# Mutating a minibinder against Pseudomonas Ivy

The target was the inhibitor of vertebrate lysozyme (Ivy) from Pseudomonas. Its site comprised a patch of strands and the surrounding loops, and the binder was a helical miniprotein of 94 residues. All structures and binding outcomes here were computed from models of the complex, not measured.

Target sequence: MRIHAIAAALLLGGALAAQAADRDAHLHPGELLSSDAGYRAAWQELVQEEQRLPDWLMNLSGPSTPMQAVESASDRFLVGQLCEAHNCFNQRLYLAFDWDKDNAYALYVQVPENLPEDRAPSEHASLRWLGEPDEEVRRLLEEQLRKDPNWF

Starting binder: MTEEERFDREVREGTREIVEAMLASPVIDDATRAEVRALVAAEDFAAAADRLKEAGKDDPEFIRKFADGFGYLLMTVQMTPAQRRELKEYIDTL

This is the structural model for those sequences.
Amino acid sequence: MRIHAIAAALLLGGALAAQAADRDAHLHPGELLSSDAGYRAAWQELVQEEQRLPDWLMNLSGPSTPMQAVESASDRFLVGQLCEAHNCFNQRLYLAFDWDKDNAYALYVQVPENLPEDRAPSEHASLRWLGEPDEEVRRLLEEQLRKDPNWF
Amino acid sequence: MTEEERFDREVREGTREIVEAMLASPVIDDATRAEVRALVAAEDFAAAADRLKEAGKDDPEFIRKFADGFGYLLMTVQMTPAQRRELKEYIDTL
């Protein structure tokens, strides 16, 4: 949303207010780790408790879109997705942070490299939950996965 | 509309969005920016993307962001295995 039609101070205030209200929701997953110690600490804790994670996942580096703020029954979450550079069909991550930045959760999706043309990713992919998400968070992340038009 | 027509339209729109995002980069000088904008106005998004790739080819971060844009299409555009291989082959050249 563009902010204009107000005095210069109000225009700056309006732009700053809009950015403050959606501050973290405009950042890509990897930018969260460099921008805020809270997100970095939550993600590092998740990574430390898991084994055999690829570097792109541990660093949240790869093709992505900005995070989104999502309202849910128990909390508000910052939700995003990314994939491995040059391998987005086969290696994907869906992630969420609590609004207070206490916890991180993720769904790591691996589609077989040699999936036959008549086989759906949904029937053959490996799904790995990270950070011990409860049912509400699992549903939230699965909703993001189901938006992929090639999943079924 | 045919599946091939739908795919072509969606990849074309994705290419336009990538081109527009990369035009803001300080790597692109004003003369190149104007040339690419003329190609966008002519709706020749493939040529616009090619021009940007050539202009930014010596900047690894520019090329990475360029490739990431196309890589994201693999997550968002419905495609056949043959179309997916074609797009992935293009991305791998970057």

Binder helix 4 lay against target Pro63 to Thr65 and reached the strand residues Gln81, Cys83 and Arg92. The following binder loop met target Pro149 and Asn150, while helix 5 faced target His86, Phe89 and Glu117. Every mutation was made in the binder, and each variant was built on and compared with the baseline, the best design up to that point.

## The loop between helices 4 and 5

The first variant combined L23A, at a helix 1 position without lasting target contact, and Q78K, where glutamine had rested on target Pro149. Its affinity was estimated to be higher than that of the starting design, and it became the baseline. Lys78 still lay against Pro149, and Ala23 stayed out of the interface, so the contacts did not explain the gain.

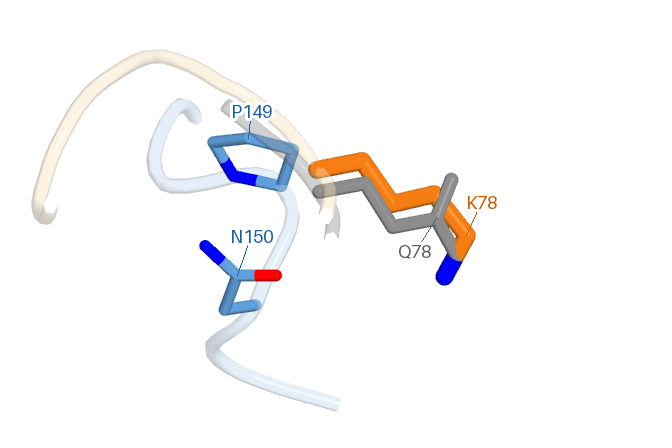
Q78K beside target Pro149 and Asn150, with the old side chain in gray, the new one in orange and target residues in blue. Dashes in these pictures mark polar contacts in a single prediction; some don't hold up in repeat predictions, and the text doesn't count them.

V77T and K78Q changed the valine whose backbone hydrogen-bonded to target Asn150 and the lysine on target Pro149. According to the structural model, the pair decreased binding. Both contacts survived, but the binder shifted, and its Met75 left target Cys88 while adding contacts with Ser64, Leu82 and Arg92. Lysine may have been preferable at 78, though Thr77 could equally have caused the loss.

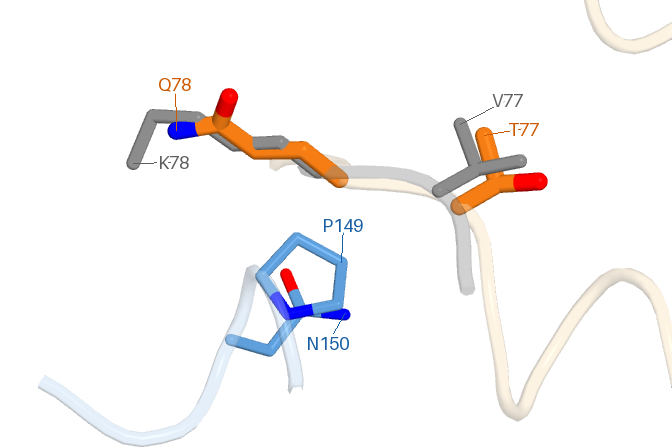
K78Q and V77T with target Pro149 and Asn150.

F7Q altered a helix 1 residue outside the interface, and M79L another residue bonded through its backbone to target Asn150. Together they were predicted to leave binding about as it was, and the baseline was kept. Leu79 preserved the bond despite a shifted pose, plausibly because a backbone contact needs no particular side chain.

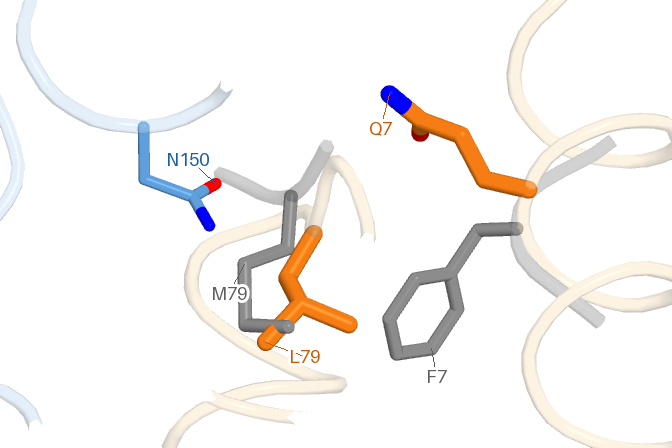
M79L and F7Q with target Asn150, the old binder superimposed on the new pose.

V77Y enlarged the valine by target Asn150, while D92N neutralized the helix 5 aspartate that hydrogen-bonded to target His86. Carrying both, the binder was expected to attach far less firmly. It could not be placed reliably, so crowding by tyrosine and the loss of charge remained only possible causes.

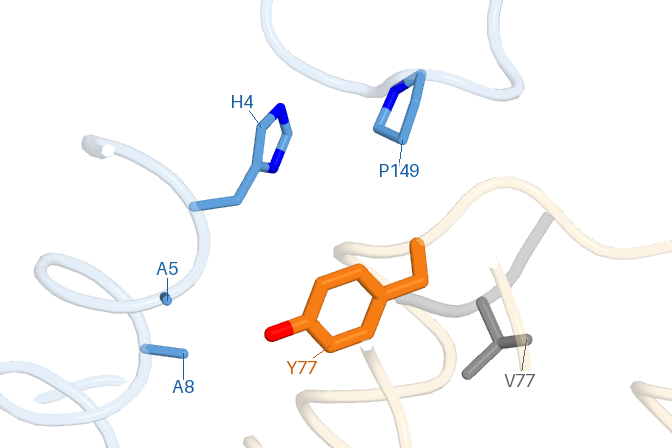
V77Y with target His4, Ala5, Ala8 and Pro149.

## Helices 4 and 5 along the target's His86 loop

G71N added a side chain where glycine had only grazed target Pro63 and Cys88, and D92E lengthened the partner of target His86. Under these mutations the modelled interface became much weaker. No trustworthy pose emerged to show whether either side chain had failed to fit.

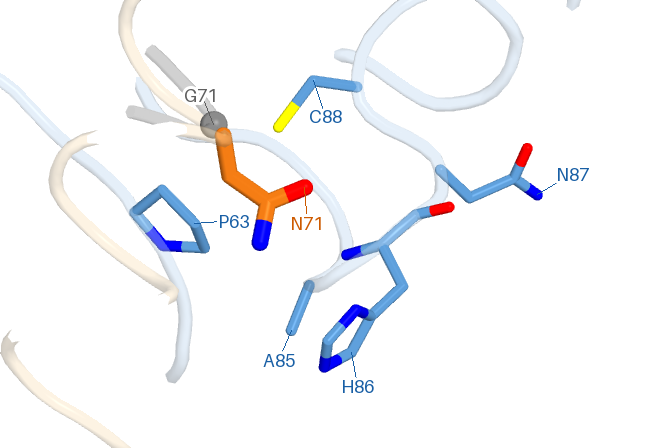
G71N with target Pro63 and Ala85 to Cys88.

K78Q again replaced the lysine on target Pro149, now alongside D92L at the contact with target His86. This variant's affinity was estimated to be far below the baseline's, and its placement was uncertain. A leucine side chain cannot hydrogen-bond to histidine, which may have contributed.

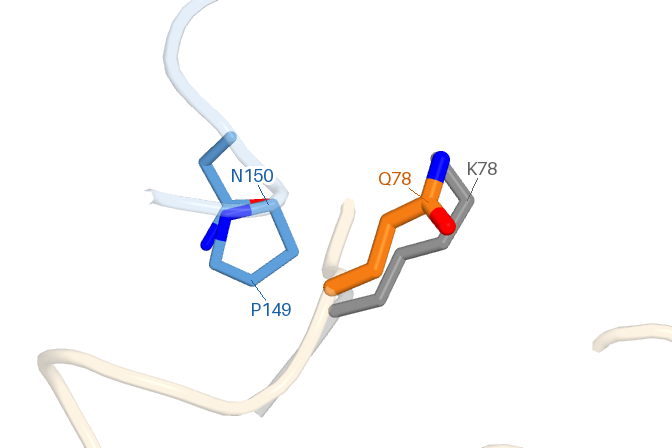
K78Q near target Pro149 and Asn150.

R84W exchanged the arginine lying against target Phe89, and D92Q the aspartate bonded to target His86. According to the model, they decreased binding sharply and left no dependable arrangement of the complex. A rigid indole might have fitted poorly where arginine could flex, but its effect was not isolated.

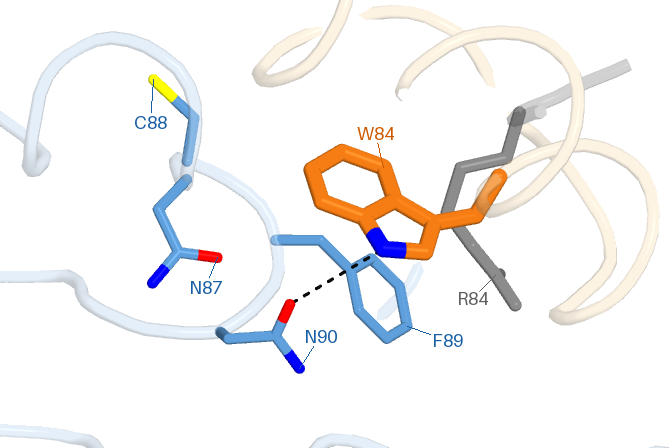
R84W with target Asn87, Cys88, Phe89 and Asn90.

D68L and R84L put leucines in place of the aspartate on target Pro63 and the arginine on target Phe89. The pair was predicted to weaken binding greatly. The model settled on no clear pose. Arginine can lay its charged group against an aromatic ring, and leucine may have been a poor substitute for that reason.

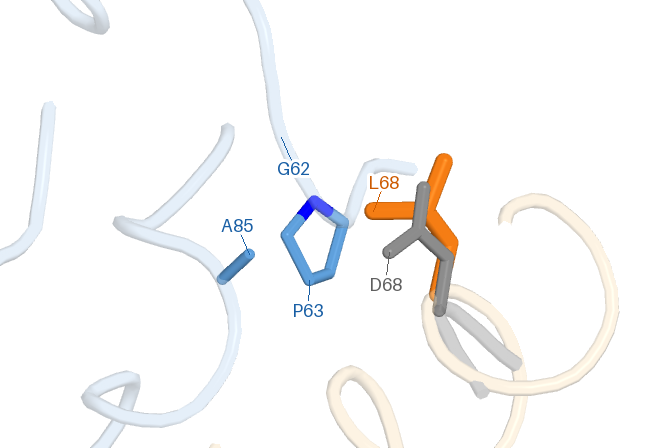
D68L with target Gly62, Pro63 and Ala85, the variant superimposed on the earlier design's pose.

L74Y replaced the leucine touching target Cys88, while R84P replaced the arginine against target Phe89. With these mutations, the binder was expected to hold much less firmly. Its contacts could not be read with confidence. Proline probably disturbed helix 5, so the variant said little about tyrosine at 74.

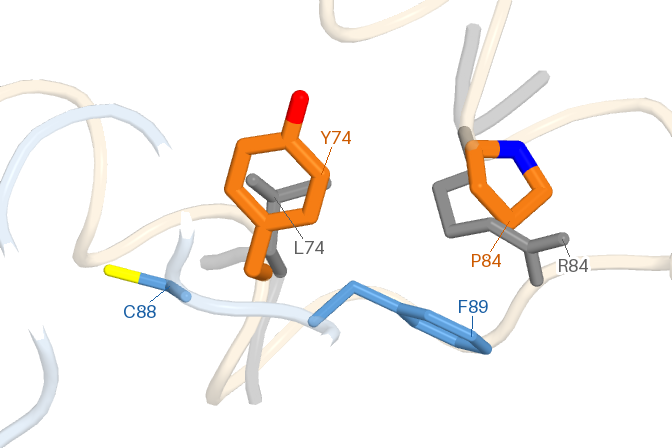
L74Y and R84P with target Cys88 and Phe89.

## Contacts with target Pro63 and Glu117

D68L and D92Q were then combined, removing the aspartates at target Pro63 and His86. The computed interface became neither appreciably stronger nor weaker, and the baseline stayed. The binder sat differently, however, with Leu68 against target His28 and Gln92 lacking a stable partner. Each mutation had appeared in a much poorer variant that also lost Arg84, which cast suspicion on that loss, although the different pose limited the comparison.

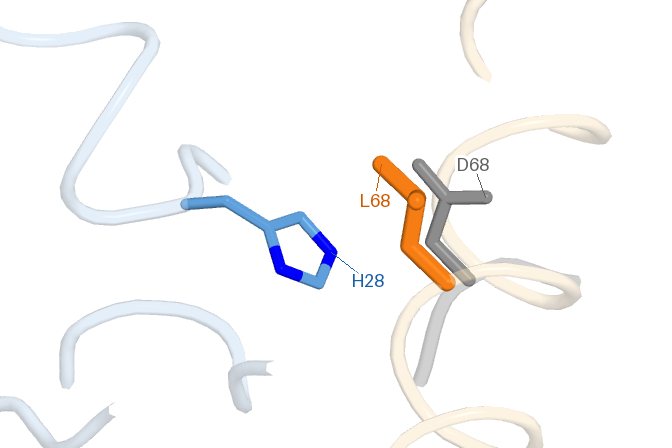
D68L with target His28, the old binder superimposed on the new pose.

D68V alone changed the aspartate resting on target Pro63. The variant's estimated affinity was lower than the baseline's. Val68 still touched Pro63, while the binder shifted and its Met75 reached target Leu82. Valine branches close to the backbone and may have suited this helical position poorly, or the lost charge may have mattered in this pose.

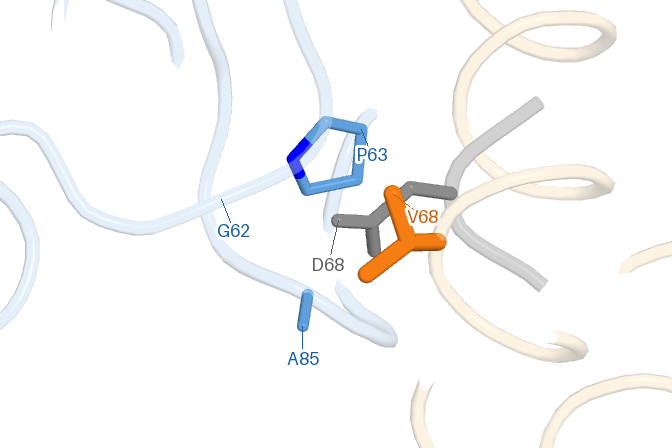
D68V with target Gly62, Pro63 and Ala85.

P81K replaced the proline against target Glu117, and K88S shortened the lysine that hydrogen-bonded to the backbone of target His86. In the structural model, binding decreased. Lys81 formed hydrogen bonds with target Leu115 and Glu117, but Ser88 had no lasting contact. Binder Arg85 also lost its salt bridge to Glu117, and Met75 left target Cys88. The new bonds apparently did not repay these losses.

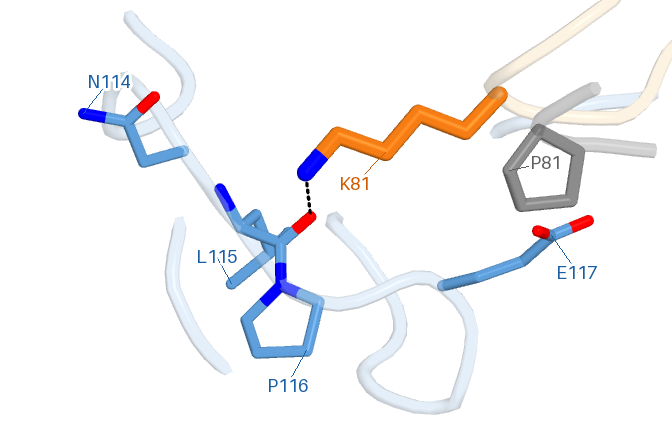
P81K with target Asn114, Leu115, Pro116 and Glu117.

## Around target Cys88 and Phe89

V40I changed a helix 2 residue outside the interface, and G71D the glycine that skimmed target Pro63 and Cys88. These mutations were predicted to strengthen binding, and both entered the baseline. Asp71 fitted against target Pro63, His86 and Cys88 and hydrogen-bonded to the backbone of His86, Asn87 and Cys88. The backbone of binder Leu74 also gained a bond to target Asn150. A carboxylate can accept bonds from several backbone NH groups at once, which offered a likely explanation, though a contribution from Ile40 was not excluded.

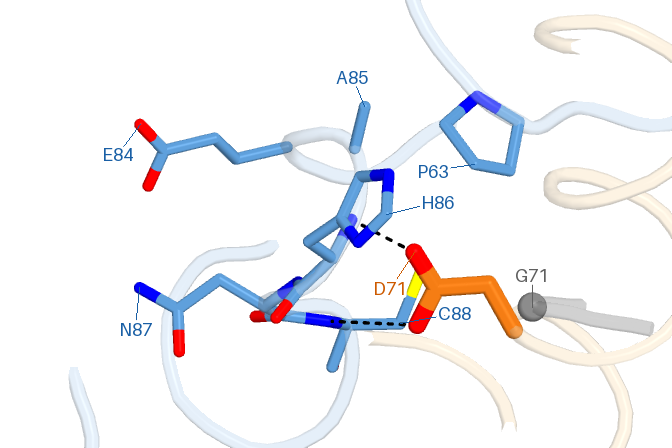
G71D with target Pro63 and Glu84 to Cys88.

D71N turned that carboxylate into an amide, and R85K replaced the arginine salt-bridged to target Glu117. Carrying them, the binder was expected to attach far less firmly than the new baseline. The pose shifted, Asn71 kept only the His86 hydrogen bond, and Lys85 had no steady partner. Bonds from binder Leu74 to target Asn150 and from binder Lys88 to target His86 also disappeared. A neutral amide probably matched the target loop less well, consistent with the G71N variant, but the missing salt bridge could also have mattered.

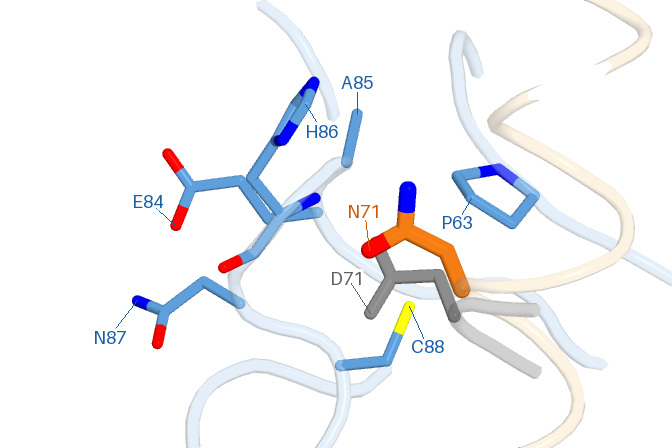
D71N with target Pro63 and Glu84 to Cys88.

L74F alone replaced the leucine that touched target Cys88 and bonded through its backbone to target Asn150. Under L74F the modelled interface became stronger, and the mutation was carried forward. Phe74 kept both contacts and reached target Phe89. Packing between the aromatic rings likely outweighed two losses at target Cys88, its backbone bond to binder Asp71 and its contact with binder Met75.

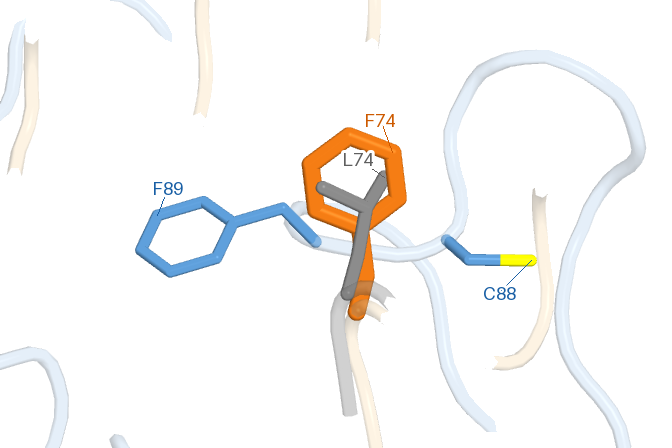
L74F with target Cys88 and Phe89.

R84K swapped the arginine against target Phe89 for another positive residue. The variant's affinity was estimated to be lower than the baseline's. Lys84 still touched Phe89, so the contacts alone did not explain the drop. Arginine's flat guanidinium group may have suited the ring better than lysine's amine.

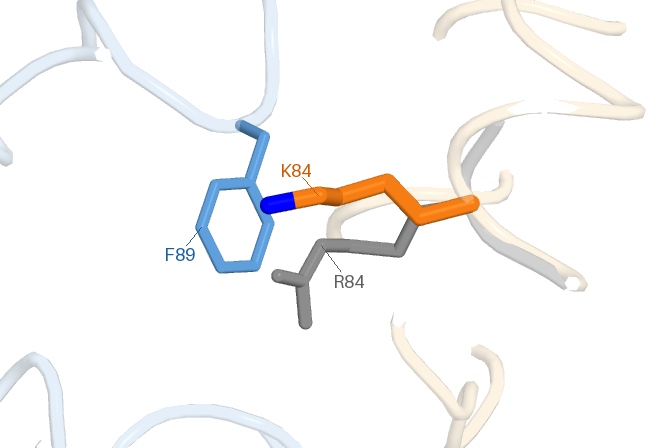
R84K with target Phe89.

## The whole interface

The best design overall was the L74F variant, which carried L23A, V40I, G71D, L74F and Q78K. It was predicted to bind far better than the starting binder, and its interface was modelled with confidence.

Final binder: MTEEERFDREVREGTREIVEAMAASPVIDDATRAEVRALIAAEDFAAAADRLKEAGKDDPEFIRKFADGFDYLFMTVKMTPAQRRELKEYIDTL

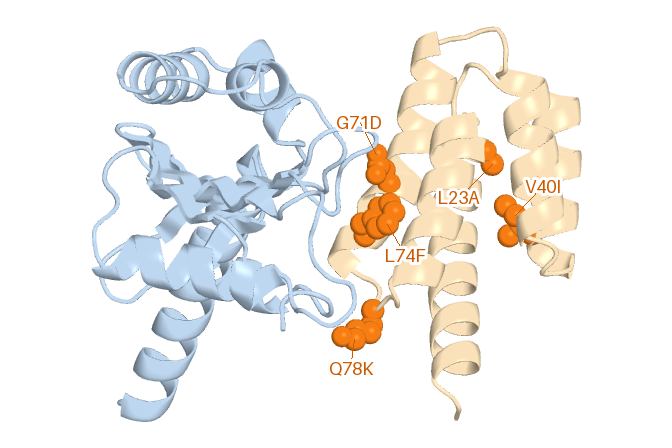
The final complex, with the target in pale blue, the binder in pale orange and side chains that differ from the start as orange spheres.

On binder helix 4, the predictions favored an aspartate at 71 facing the backbone of the target's His86 loop, and a phenylalanine at 74 against target Cys88 and Phe89. Only the latter gain was isolated. Binder Tyr72 covered target Pro63 to Thr65 and bonded to Gln81, while Met75 lay on the strands, but neither was varied. The binder loop held target Asn150 through its backbone and did best with Val77 and Lys78, with leucine apparently tolerated at 79.

On helix 5, the predictions favored arginine at 84 against target Phe89, where even lysine fell short. Less directly, they supported keeping binder Pro81 and Arg85 by target Glu117, and binder Lys88 and Asp92 by target His86. They disfavored valine at 68 and every tested replacement of Arg84. On the evidence of paired mutations only, they also argued against asparagine at 71, threonine or tyrosine at 77, and giving up the polar contacts of helix 5.